Mutating a minibinder against shikimate kinase

A surface that mixes oily and charged side chains asks two things of a binder: cover the hydrophobic groups, and leave the polar ones with partners or with water. This largely helical site on an alphaproteobacterial shikimate kinase poses that problem, with isoleucines, leucines and aromatic rings lying among acidic and basic residues.

Target sequence: MENLQKSIILIGMTGVGKTTIGKILAKEINKAFFDIDLEIEKITNLKIKDFFKLYGEEEFRRIEKSTLFRFINKDEAYVISPGAGIMNDSGSKTMILDKCITIFLDANIRSLITRLKKNLLSRPKLQQGRLEENLKQMYKNRIIDYRRCHFTIDVNEISTSEIVSQIIKKLKKYDQNN

Starting binder: MSEEEARAERIYRRFNENLTRAARERLGAPPAELDRGRLTPEQRAQARQIFRQEFDKFLAVMFDDQ

Predicted starting complex, target first:
């Protein structure tokens, strides 16, 4: 994979492991990795929830988009993990599909719940049911756009190492065809 | 820490210093210090305006927009 000129955008639901997969992938292909939401937290010295309290969610989405556009338009190519809802914005969706290599990390709802439970304190069953319903609705709302990505990786029941290996195979094929 | 990381941290620090200064000059205090962050709609609009102006300057500096 020689001098990939386009940034690689990891797309997927919250809990799919975009940041973990992104860091490992970036190291393997000798590129820098950025999680846009984490970068904004570093820049502002605010957690997302506190940013929402002070400035509102709309302002967070605006700077999320602006920050993403700046990374995409640099001469250097990166591995980027944007927020899970980035494709809801038509401008962002168009930009990443046109100028980047987009990879949809597809996990079923059961897998997402399992991964999220590792980071959750003990909770009542009712709250787990609300999580499942929320994830199903979000997935349904987003899947059409997610399937517009250049590549899809089924991440169910395989290790992070195997996911990264599959991504690299897809990137090598892309590089050969361009 | 790499040179690139060190540069980013310096730029992030400067952004936050400039944001704090602008908020003190135009809003009277940083937004988090006003009524424990319970801003009026007018205060919130002004805080957003200040943030946008300073963040756009930060993006230009961070990405060498010359």
């Amino acid at each position: 994979m020689e001098n990939l000129q386009k940034s690689i955008i990891l797309i997927g639901m919250t809990g799919v492991g975009k940041t973990t997969i992104g860091k490992i992938l970036a190291k393997e292909i000798n590129k820098a990795f950025f999680d846009i939401d984490l970068e904004i937290e570093k820049i502002t010295n605010l957690k997302i929830k506190d940013f929402f309290k002070l400035y509102g969610e709309e302002e967070f989405r605006r700077i999320e988009k602006s920050t993403l556009f700046r990374f995409i338009n640099k001469d250097e190519a990166y591995v980027i993990s944007p927020g899970a809802g980035i494709m809801n914005d038509s401008g962002s969706k168009t930009m990443i599909l046109d100028k980047c290599i987009t990879i949809f990390l597809d996990a079923n709802i059961r897998s997402l719940i399992t991964r999220l439970k590792k980071n959750l304190l003990s909770r009542p069953k009712l709250q787990q049911g609300r999580l499942e319903e929320n994830l199903k609705q979000m997935y349904k709302n987003r899947i059409i756009d997610y399937r517009r990505c250049h590549f899809t990786i089924d991440v169910n029941e395989i290790s992070t190492s195997e996911i990264v290996s599959q991504i690299i195979k897809k990137l090598k094929k892309y590089d050969q065809n361009n | 820490m790499s040179e690139e990381e060190a540069r980013a941290e310096r730029i992030y620090r400067r952004f936050n210093e400039n944001l704090t200064r602008a908020a003190r000059e135009r809003l009277g205090a940083p937004p988090a210090e006003l009524d424990r962050g319970r801003l009026t709609p007018e205060q919130r609009a002004q805080a957003r305006q200040i943030f946008r102006q300073e963040f756009d300057k930060f993006l230009a500096v961070m990405f060498d927009d010359q």

Every structure and binding outcome here is computed, not measured. Each round mutates the reference, meaning the best design so far, and is compared with it.

Round 1. The F55N + F58M mutant should bind about as avidly as the starting design. In the binder's third helix, F55 lies against target I43 and I63, and F58 against I43. N55 only grazes I63, and M58 finds no lasting partner. The binder resettles and forms contacts elsewhere, which may offset the loss. The reference stays.

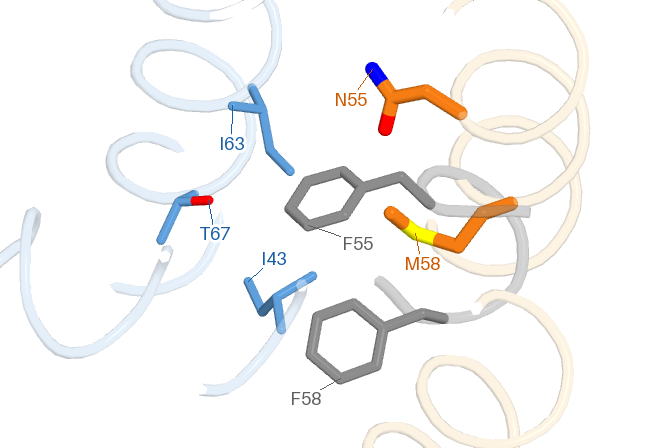
F55N + F58M near target I43, I63 and T67, with old side chains gray, new ones orange and target residues blue. Dashes in these pictures mark polar contacts in a single prediction; the description keeps to bonds found in a majority of the models.

Round 2. D35A + R36K: a better binder, by prediction. Both sit in the second helix and previously made little contact. Now A35 rests against target D50 and L54, its backbone hydrogen-bonds to target K53, and K36 forms a salt bridge with D50. Removing an acid may let this helix approach D50, but the mutations arrive together and the binder moves, so neither earns sole credit. Both are carried forward.

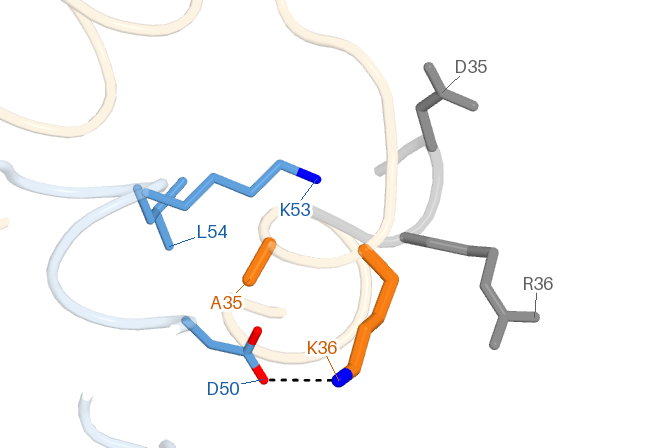
D35A + R36K with target D50, K53 and L54, the old binder overlaid on the new pose.

Round 3. Predicted affinity for L19V + P31G is compromised. In the first helix, valine skims target Y55 just as leucine did. In the second, glycine gives up the proline's contact with target L46, and the binder shifts. Lost packing and a floppier backbone could explain the result, though L19V may contribute. The reference stands.

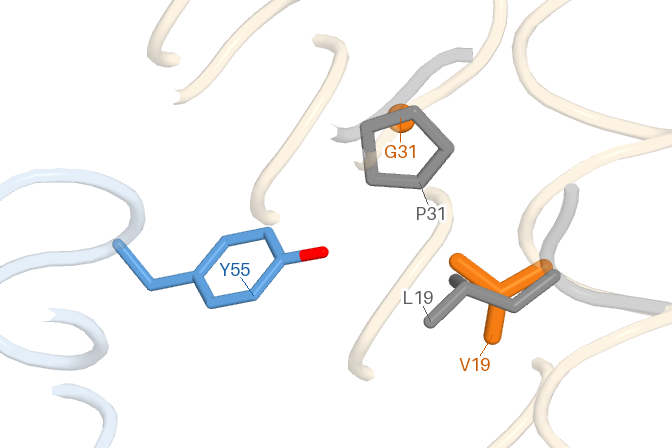
P31G + L19V with target Y55, the old binder overlaid on the new pose.

Round 4. With N16Q, the binder is predicted to bind more strongly than the reference. The first-helix asparagine only brushes target I43, T44 and N45. Glutamine, one methylene longer, nestles against all three and hydrogen-bonds to the backbone of target K42 and I43. Binder Y12 also regains its original contacts with target E39 and K42. The extra reach probably lets the amide meet backbone groups that asparagine misses. This becomes the reference.

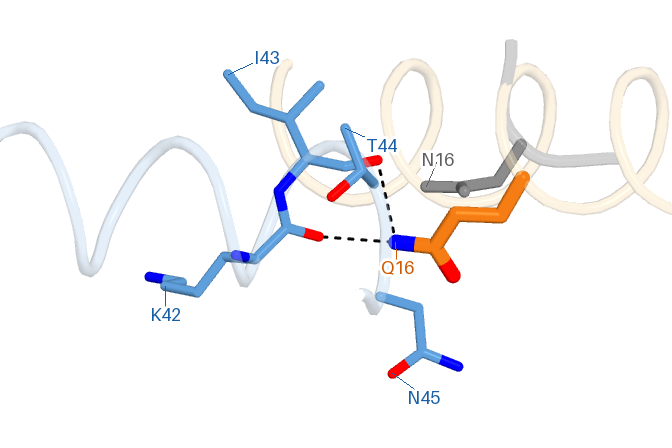
N16Q beside target K42, I43, T44 and N45.

Round 5. The Y12H mutant should bind less avidly than the reference. From the first helix, tyrosine hydrogen-bonds to target E39 and R70 and lies against both, as well as K42 and I43. Histidine keeps only I43. Its smaller ring apparently cannot span the two charged residues, so tyrosine stays.

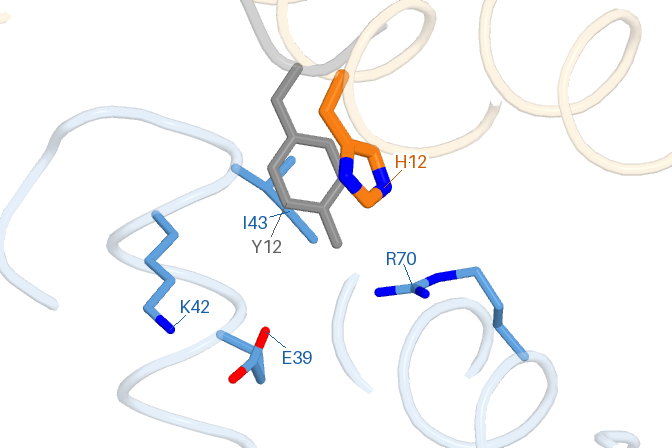
Y12H among target E39, K42, I43 and R70.

Round 6. L19F + K36S: a far worse binder in the model. F19 makes fuller contact with target Y55, but S36 loses the salt bridge to target D50, and binder Y12 lets go of target R70. Either the lost charge or the bulkier ring could be responsible. Neither mutation is kept.

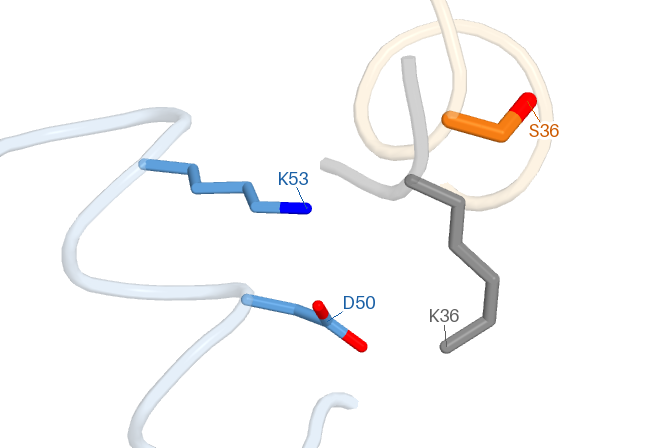
K36S near target D50 and K53.

Round 7. Predicted affinity for Y12L + K36P is severely compromised. Leucine retains only target I43 and has no hydroxyl to offer E39 or R70. Proline trades the salt bridge with target D50 for contact with K53 and may distort the second helix. The binder moves, and either mutation could be costly. Both are dropped.

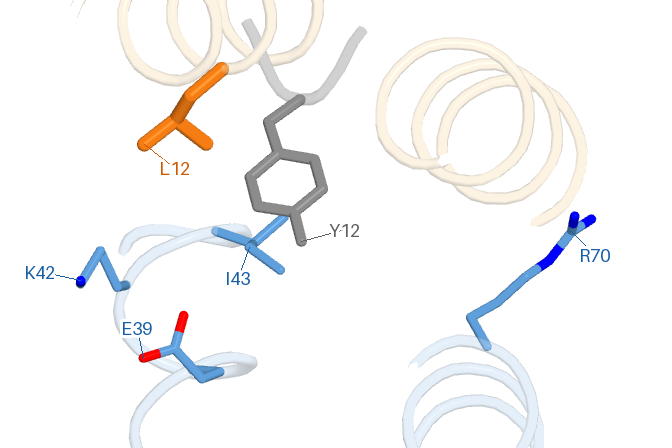
Y12L among target E39, K42, I43 and R70.

Round 8. With Y12E + A47L, the binder is expected to bind far more weakly. E12 touches target I43 and forms a salt bridge with K42, but loses both of tyrosine's hydrogen bonds. In the third helix, L47 meets the same target residues as alanine, L54 and Y55, so its bulk adds no partner. The pair is discarded. Its effects cannot be separated, though every replacement of Y12 has lost target E39 and R70.

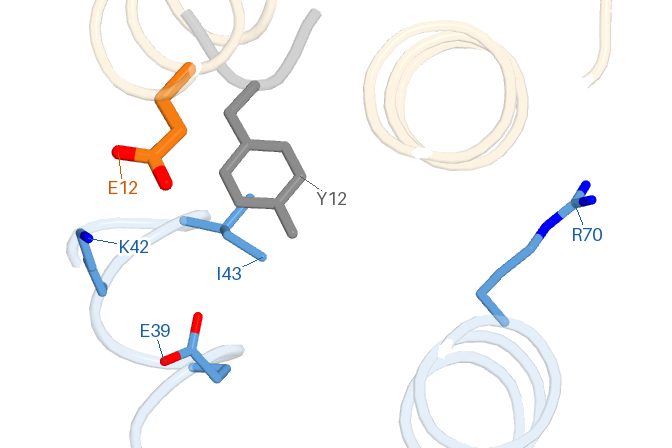
Y12E among target E39, K42, I43 and R70.

Round 9. The L34A mutant should bind much as the reference does. Shortening this second-helix leucine nearly removes its contact with target L54. That contact seems dispensable, perhaps because binder A47 also covers L54. The reference is unchanged.

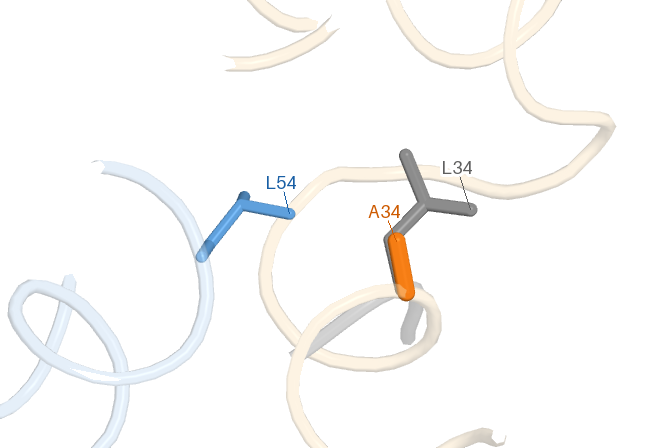
L34A beside target L54.

Round 10. R48Y: a much weaker binder, by prediction. The third-helix arginine lies along target Y55, whereas tyrosine leaves that ring and hydrogen-bonds to target E58 and E59. Binder Y12 also loses target E39 and K42. The new bonds apparently fail to repay these losses, and removing a positive charge near two glutamates may add to the cost. Arginine stays.

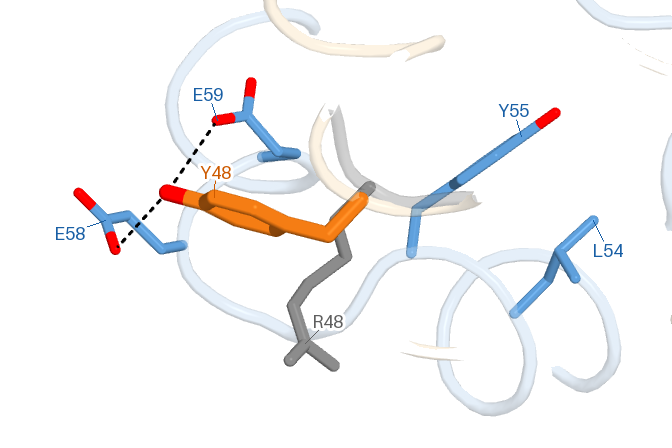
R48Y with target L54, Y55, E58 and E59.

Round 11. Predicted affinity for M62R is essentially unaltered. Methionine, near the binder's C-terminus, leans on target R70, while arginine finds no stable partner. It may avoid the like charge by turning toward water, and the lost contact seems to matter little. The mutation is not kept.

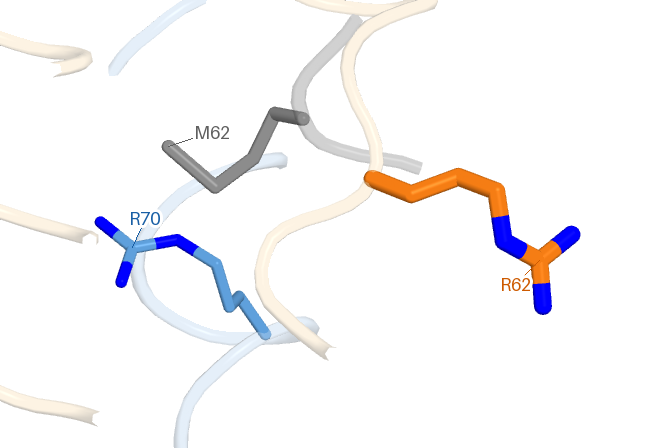
M62R near target R70.

Round 12. With R44E, the binder should bind about as strongly as the reference. This third-helix arginine only grazes target K53 and L54, and glutamate only grazes L54. Reversing a charge probably does little when neither form makes a salt bridge. The reference holds.

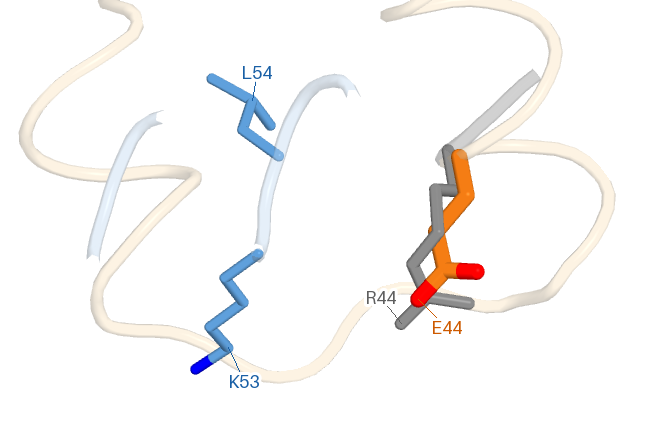
R44E near target K53 and L54.

Round 13. The R52Y + L59N mutant should bind about as avidly as the reference. In the third helix, R52 forms salt bridges with target E58 and E59 but sits close to the like charge of target R62. Tyrosine gives up the bridges, escapes that repulsion and lies against E59 and R62. N59 turns a glancing contact with target S66 into a hydrogen bond. Gains and losses plausibly cancel, and neither mutation is adopted.

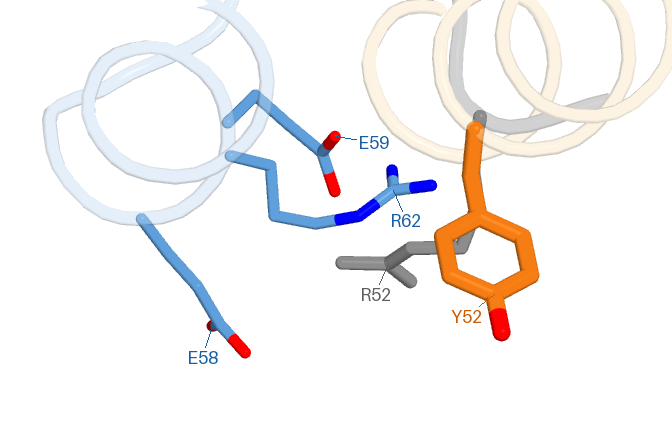
R52Y with target E58, E59 and R62.

Round 14. D56E + F58H: a worse binder in the model. Glutamate keeps the charge of the third-helix aspartate but loses its salt bridge to target R62, merely brushing S66. H58 still touches target I43, though with a more polar ring. The broken bridge is a plausible cause, since position 58 changed without net cost in round 1, but neither mutation is tested alone. The reference stays.

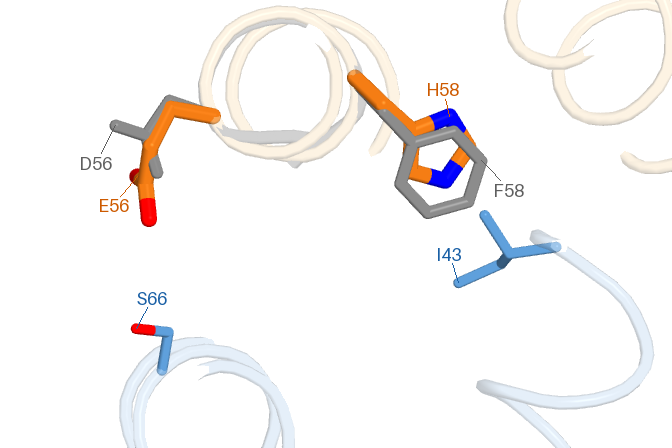
F58H + D56E with target I43 and S66, the old binder overlaid on the new pose.

Round 15. Predicted affinity for A35V is about the same. Valine preserves alanine's contact with target D50 and its backbone hydrogen bond to K53, and also reaches L54. Binder K36 loses its salt bridge to D50, however, so the added packing may simply make up for it. Alanine stays.

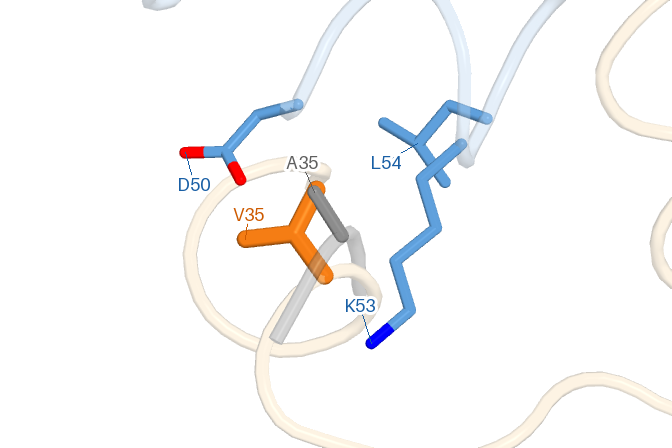
A35V with target D50, K53 and L54.

Round 16. With E4D, the binder is predicted to bind about as strongly as the reference. Near the binder's N-terminus, glutamate hardly reaches target K74, and the shorter aspartate makes no lasting contact. There is probably little to lose here, and the reference stands.

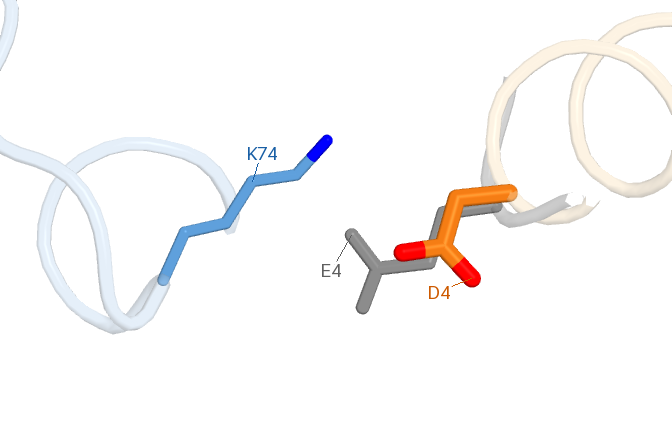
E4D near target K74.

The best design is the one from round 4, carrying D35A + R36K + N16Q. It is predicted to bind better than the starting design, through a confidently modelled interface.

Final binder: MSEEEARAERIYRRFQENLTRAARERLGAPPAELAKGRLTPEQRAQARQIFRQEFDKFLAVMFDDQ

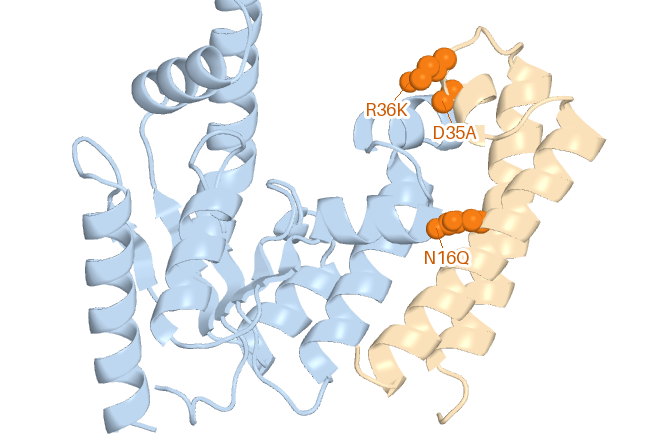
The final complex, with the target pale blue, the binder pale orange and side chains that differ from the start as orange spheres.

The predictions favor a binder that covers the target's hydrophobic patches while pairing with the polar groups around them. In the first helix, they favor tyrosine at 12, spanning target E39 and R70, and glutamine at 16, reaching the target backbone at K42 and I43. In the second, they favor a small nonpolar residue at 35 together with lysine at 36 beside target D50, although that salt bridge can be traded away. In the third, they favor arginine at 48 against target Y55. Less certainly, they support keeping binder P31 against target L46 and binder D56 paired with target R62.

Binder F15, F51, F55 and F58 supply aromatic cover for target I43, F51, Y55 and I63, though the rounds do not show these rings to be essential. Binder positions 4, 34, 44 and 62 tolerate the changes tried. The predictions argue against giving up Y12's reach, pulling position 48 away from target Y55, or assuming that a new hydrogen bond or salt bridge repays the contacts it displaces.